# Designing a nanobody against a Pseudomonas DUF2513 protein

The target is a DUF2513 domain-containing protein from Pseudomonas sp. ICMP 460.

Target sequence: MERNLNLALSILQTVAKHQDLAGISSMLLINSLMGTQNGIQAIQCDGYIDLIHHLDLLVGAGYLLCHGRNPSLIGDEVGCSNEPTFYHLTWAGHDLLDALSSR

Starting nanobody, numbered sequentially along the chain: QVQLVETGGGLVQAGGSLRLSCAASGNVSGLNRMGWYRQAPGKQRELVAAINLAGFKKYADSVQGRFTISRDNAKNAVYLQMNSLTPEDTAVYFCNADEDIDLNADDDDGYWGQGTQVTVSS

Modelled complex:
Amino acid sequence: MERNLNLALSILQTVAKHQDLAGISSMLLINSLMGTQNGIQAIQCDGYIDLIHHLDLLVGAGYLLCHGRNPSLIGDEVGCSNEPTFYHLTWAGHDLLDALSSR
Amino acid sequence: QVQLVETGGGLVQAGGSLRLSCAASGNVSGLNRMGWYRQAPGKQRELVAAINLAGFKKYADSVQGRFTISRDNAKNAVYLQMNSLTPEDTAVYFCNADEDIDLNADDDDGYWGQGTQVTVSS
Repeated sequence: MERNLNLALSILQTVAKHQDLAGISSMLLINSLMGTQNGIQAIQCDGYIDLIHHLDLLVGAGYLLCHGRNPSLIGDEVGCSNEPTFYHLTWAGHDLLDALSSR
Repeated sequence: QVQLVETGGGLVQAGGSLRLSCAASGNVSGLNRMGWYRQAPGKQRELVAAINLAGFKKYADSVQGRFTISRDNAKNAVYLQMNSLTPEDTAVYFCNADEDIDLNADDDDGYWGQGTQVTVSS
């Protein structure tokens, strides 16, 4: 499965635009990118699986952290199984966003 | 400074088809969301379709299944294929482009074309 750099850039931009101290919720991130109103609609749209896969890639590579509602998560790993799930850009995630924005 | 130029509008019979094109020029490197809005006389401008750099697409309910948006990133162009046209589709169609990727944003801070008239006769 290949990386899609336009999708990666789009994810990073969306997180950067919407995150506050708690980050951005997975629901808002997905709906903003896909133009959907809820998770049921999003799952039915083309590209949903690809989007989820790229979120996992960015988390695994250390460009995003995923966590629960607690904005003070600390450590090398964070949980993506929380309900609701939130995302933050890491320092490396900001660097990647800058690099992809200037290509 | 971005300029958007629409082409492809005109008069068509109900049930017919038109293809709108919009080309962006100038400082296009920051553009992300591109799309089409329309405005009929006496009505508010409404979203018809939008597409972002990731390739996700959003359509107004009234055009879902009849209209198809696409883009050519190499040409900085966006297209709207309009099929099964009805008189209710009569409007000025405006191309829009924005640095924002969010397909649900209501913010109109982007760039706008001059508009192209689409008229569907019964």

All structures and binding effects here are computed, and however believable, they have not been measured.

## N to K at position 52, L to Y at position 103

How do these CDR2 and CDR3 swaps compare with the starting design, our first reference? Predicted binding is far weaker. Binder N52 originally hydrogen-bonds to the backbone of target L33, while binder L103 pairs backbones with target S32 and rests against M34 and G35. Larger side chains may crowd this stretch, but the variant has no reliable pose to confirm it.

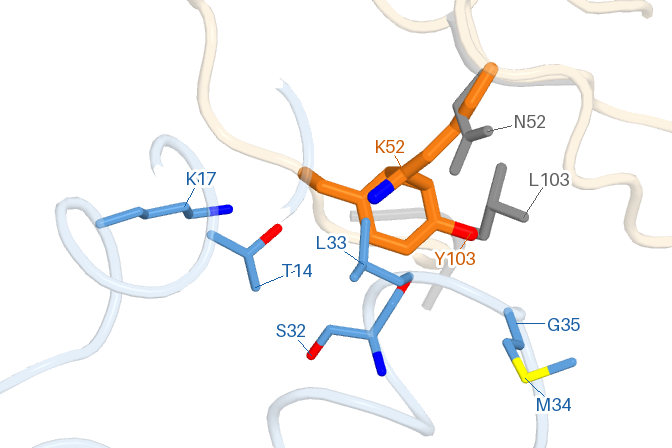
N52K and L103Y, overlaid on the earlier pose near target S32 to G35, with old side chains gray, new ones orange and target residues blue. In every panel, a dashed line is a polar contact in that particular model; the text counts only contacts that most of the models share.

## N to G at position 52, F to Y at position 56

What do two CDR2 swaps do together? The variant comes out behind in the prediction. Glycine loses the hydrogen bond to target L33. Tyrosine keeps phenylalanine's packing against target L7, L33, M34 and G47 and bonds to the G47 backbone, but loses L51. Binder N32 and I101 also lose contacts, so the cost cannot be assigned to one swap.

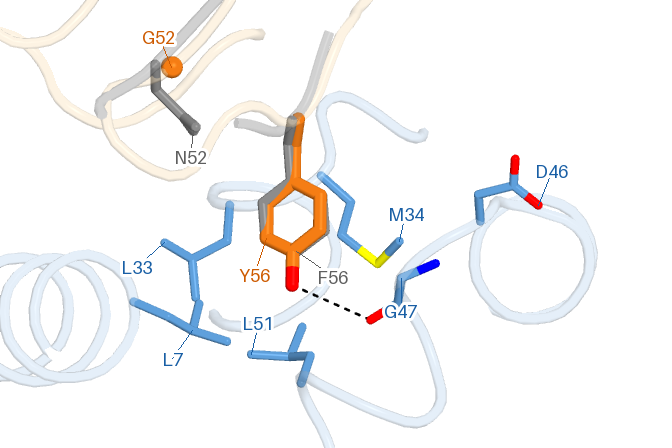
F56Y and N52G near target L7, L33, M34, G47 and L51.

## F to W at position 56, N to R at position 104

How do larger residues fare in CDR2 and CDR3? They are predicted to be very damaging, and no dependable pose emerges. Binder N104 had touched target G35 and hydrogen-bonded to Q37 and the backbones of N31 and T36. Arginine may be too long for that network, or tryptophan too bulky for phenylalanine's site.

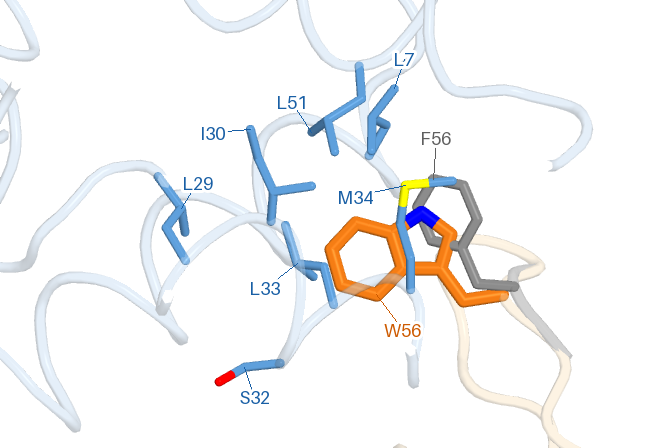
F56W, overlaid on the earlier pose near target L7, L33, M34 and L51.

## I to L at position 101, L to V at position 103

What follows from exchanging hydrophobic residues in CDR3? The variant is predicted to bind much more weakly. Binder I101 had nestled against target S10, T14 and L33, and binder L103 against M34 and G35. The new placement is uncertain, but since both positions stay nonpolar, shape probably matters.

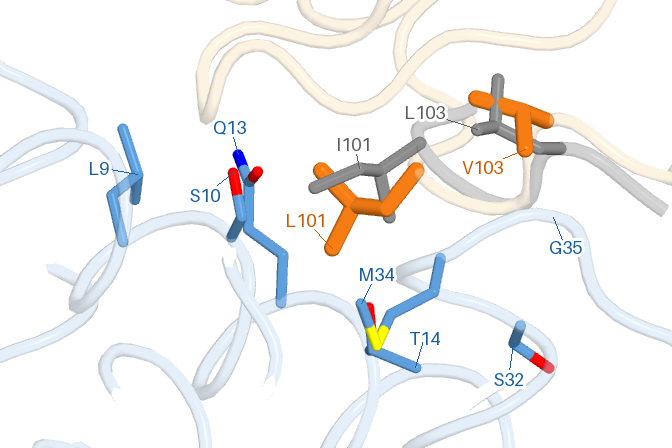
I101L and L103V near target S10, T14, M34 and G35.

## D to L at position 100

What happens when this CDR3 charge is removed? The swap is expected to enhance affinity, and the variant becomes the reference. Aspartate's salt bridge to target K17 disappears, and leucine finds no lasting partner. Binder I101 trades target S10 and L33 for Q13, while binder D102 loses its bond to target H18. These contacts do not explain the gain.

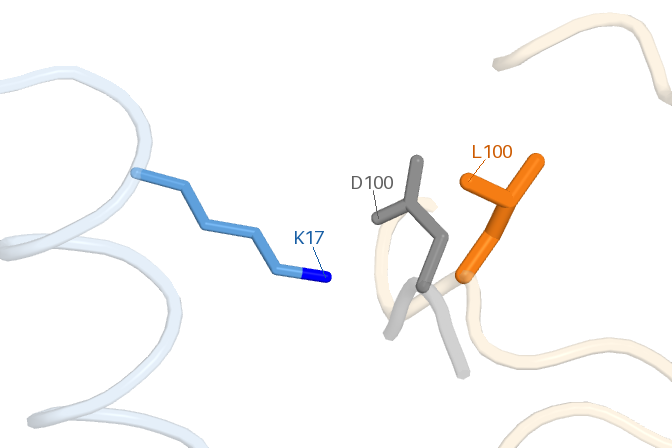
D100L beside target K17.

## R to I at position 33, G to A at position 110

What is the effect of these CDR1 and CDR3 swaps? Predicted binding is weaker. Neither binder position holds a steady target contact before or after, so any cause may be indirect, such as altered loop shape.

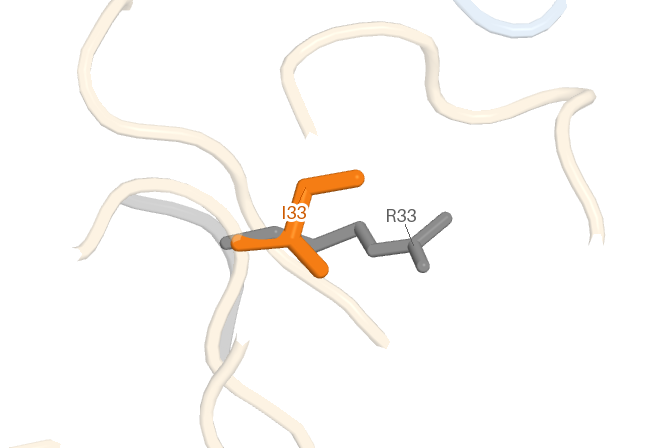
R33I, with no target residue close enough to draw.

## N to D at position 32, N to H at position 52

How does replacing an asparagine in both CDR1 and CDR2 turn out? The variant falls far behind in the prediction and cannot be placed with confidence. In the starting design, binder N32 hydrogen-bonds to target Q13, and binder N52 to the L33 backbone. Aspartate lacks the amide's donor group and histidine changes its geometry, so either could be responsible.

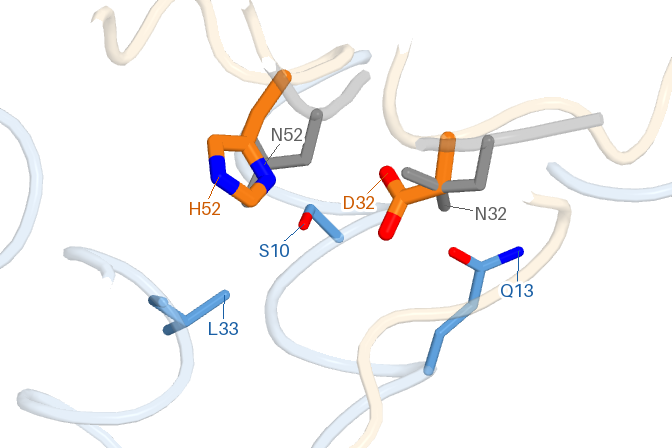
N52H and N32D near target S10, Q13 and L33.

## L to R at position 53

What does a positive charge do here in CDR2? It is expected to reduce affinity. Leucine lies against target N6, whereas arginine only grazes it. A long, flexible, charged side chain seems a poorer fit for this helix surface.

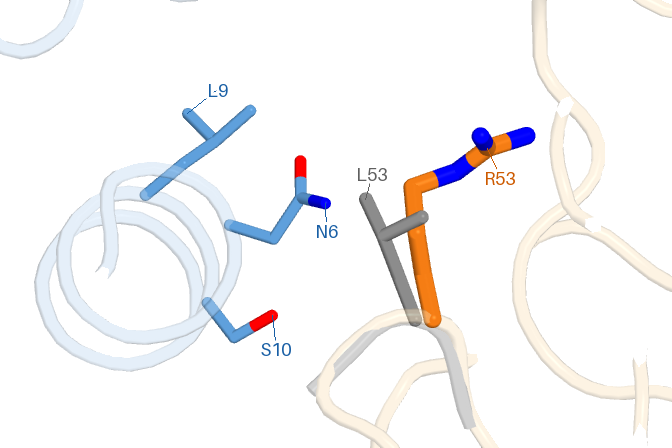
L53R near target N6, L9 and S10.

## F to I at position 56

How does an aliphatic residue compare with this CDR2 ring? Predicted binding is far weaker, with no trustworthy pose. Isoleucine is hydrophobic too, but probably cannot span target L7, L33, M34 and G47 as the broad, flat phenylalanine does.

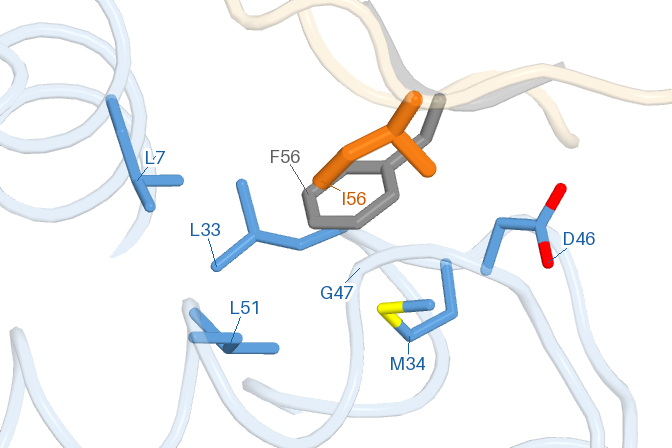
F56I near target L7, L33, M34, G47 and L51.

## L to S at position 103

What does a small polar residue bring to this CDR3 site? The swap is predicted to be highly damaging. Serine keeps the backbone pairing with target S32 and adds hydrogen bonds to the S32 and L33 backbones, but gives up packing against M34 and G35. Binder I101 gains contact with target T14. The additions apparently cannot replace leucine's nonpolar fit.

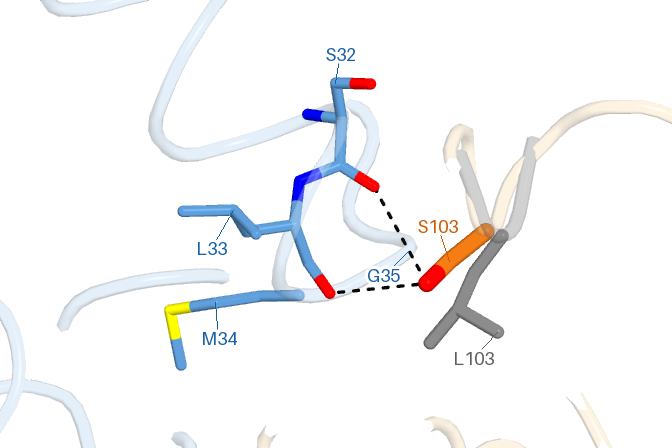
L103S beside target S32, L33, M34 and G35.

## L to I at position 53

What changes when this CDR2 side chain branches closer to the backbone? The variant comes out ahead in the prediction and becomes the reference, carrying L100 along. Isoleucine still sits against target N6, and binder I101 regains target S10. A subtle improvement in how the loops are seated may account for it.

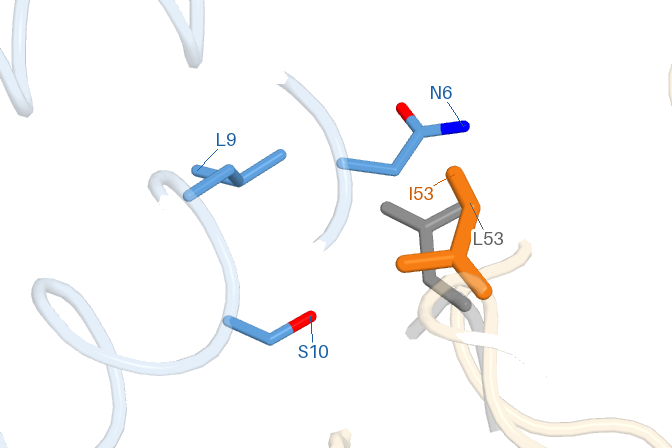
L53I near target N6, L9 and S10.

## K to G at position 58, E to S at position 99

How do two shorter, uncharged residues perform in CDR2 and CDR3? They are expected to reduce affinity sharply. Glycine loses lysine's contact with target G35, while serine, like glutamate, only brushes target Q13. Binder D102 also loses its hydrogen bond to target S32. Position 58 shows the clearer change, though neither swap is tested alone.

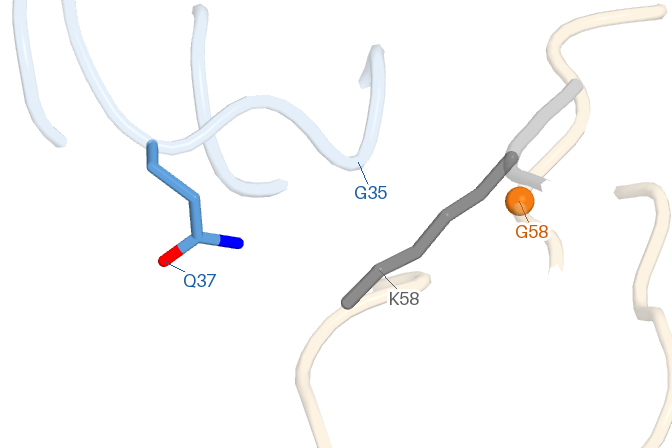
K58G near target G35 and Q37.

## A to Q at position 54

How does a longer polar side chain fare here in CDR2? The variant is predicted to bind far more weakly, and its pose is unresolved. Alanine's methyl group rests on target L7, so glutamine may be too large, too polar or both.

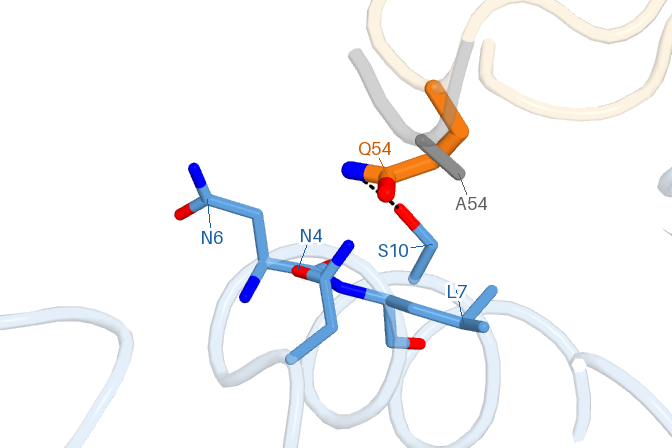
A54Q near target N4, N6, L7 and S10.

## A to L at position 54

And a nonpolar side chain at the same position? It also lands far behind in the prediction, without a credible pose. Leucine should suit target L7 chemically, so the two results together suggest there is little room for more than alanine.

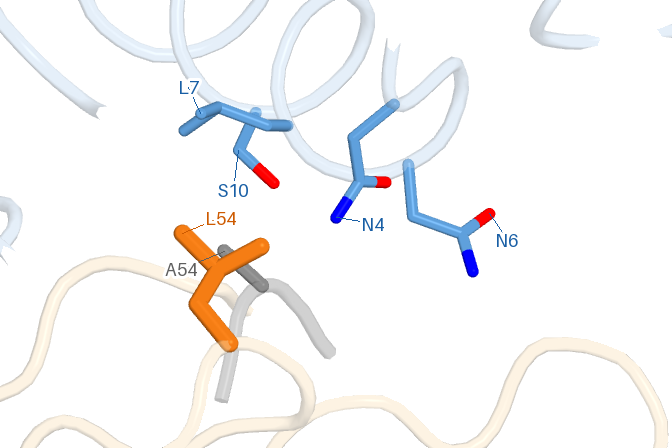
A54L near target N4, N6, L7 and S10.

## N to M at position 52

What does a nonpolar residue do at this CDR2 position? Predicted binding is much weaker. Methionine scarcely reaches target L33 and loses asparagine's bond to its backbone. Binder K58 leaves target G35, binder D102 loses its bond to S32, and binder I101 shifts from S10 to T14 and K17. Asparagine may help position both loops, consistent with every variant lacking it coming out behind.

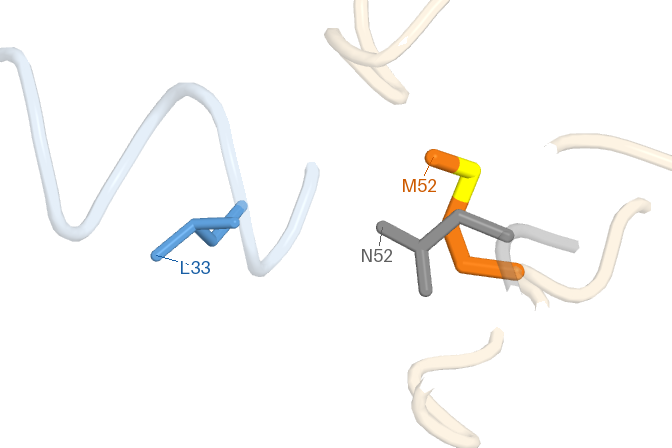
N52M beside target L33.

## L to D at position 100, I to V at position 101

What comes of restoring aspartate beside a smaller CDR3 residue? The pair is predicted to be advantageous, giving a new reference. Binder D100 recovers its salt bridge to target K17, and binder D102 forms another, though it loses its bond to target S32. Valine keeps isoleucine's packing on target S10 and Q13, and the backbones of binder E99 and V101 now hydrogen-bond to Q13. Valine may let the loop settle better, but the two swaps' contributions cannot be separated.

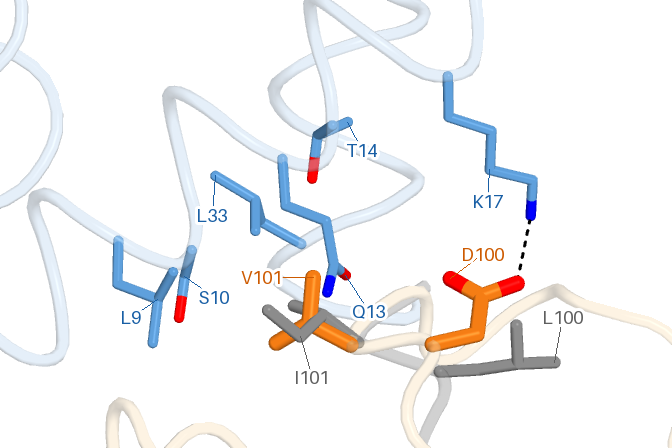
I101V and L100D near target S10, Q13, T14 and K17.

## L to V at position 103, A to G at position 105

What happens when two CDR3 side chains are trimmed? The variant is predicted to bind far more weakly and has no convincing pose. Binder A105 had only skimmed target K17, whereas binder L103 lay against M34 and G35. Valine may fall short of that surface, or glycine may loosen the loop.

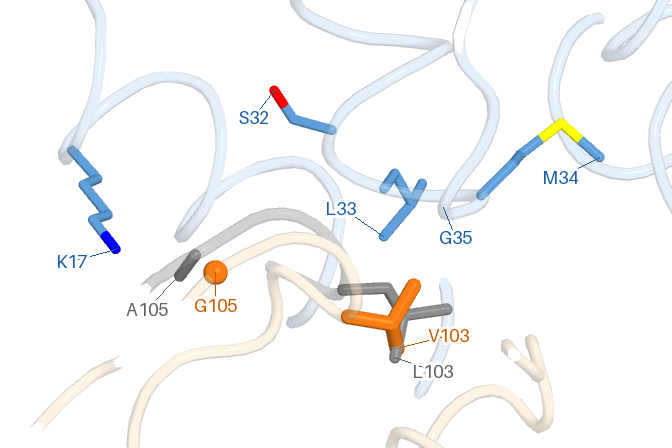
L103V and A105G near target K17 and S32 to G35.

## What this target wants from a binder

The best design carries L to I at position 53 and I to V at position 101, with position 100 back at aspartate. It comes out far ahead of the start in the prediction, with a confidently modelled interface.

Final sequence: QVQLVETGGGLVQAGGSLRLSCAASGNVSGLNRMGWYRQAPGKQRELVAAINIAGFKKYADSVQGRFTISRDNAKNAVYLQMNSLTPEDTAVYFCNADEDVDLNADDDDGYWGQGTQVTVSS

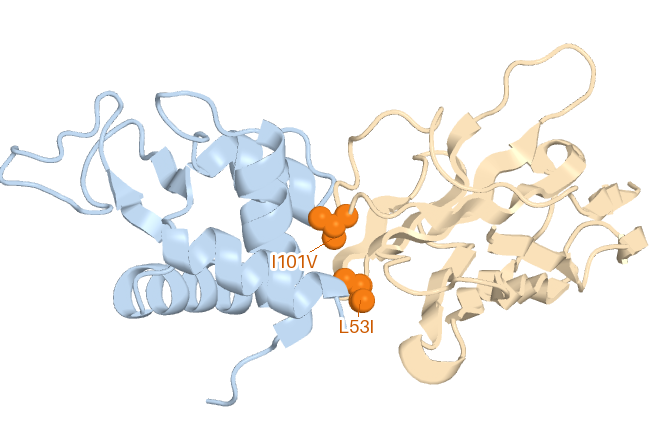
The final complex, with the target pale blue, the binder pale orange and side chains that differ from the start as orange spheres.

In the binder's CDR2, the predictions favor asparagine at 52 to bond to the target's L33 backbone, isoleucine at 53 against N6, a small alanine at 54 against L7, and phenylalanine at 56 across L7, L33, M34 and G47. Lysine at 58 meets target G35, though its own contribution is untested.

In CDR3, they favor leucine at 103 over target M34 and G35, and valine at 101 against S10 and Q13 when paired with aspartate at 100. That aspartate and binder D102 engage target K17, although leucine comes out ahead at 100 when 101 is isoleucine. Binder N104 supplies hydrogen bonds to target N31, T36 and Q37, but is never changed alone.

The predictions argue against methionine at 52, arginine at 53, extra bulk at 54, isoleucine at 56 and serine at 103. Overall, they favor close-fitting side chains, and an added hydrogen bond need not make up for lost packing.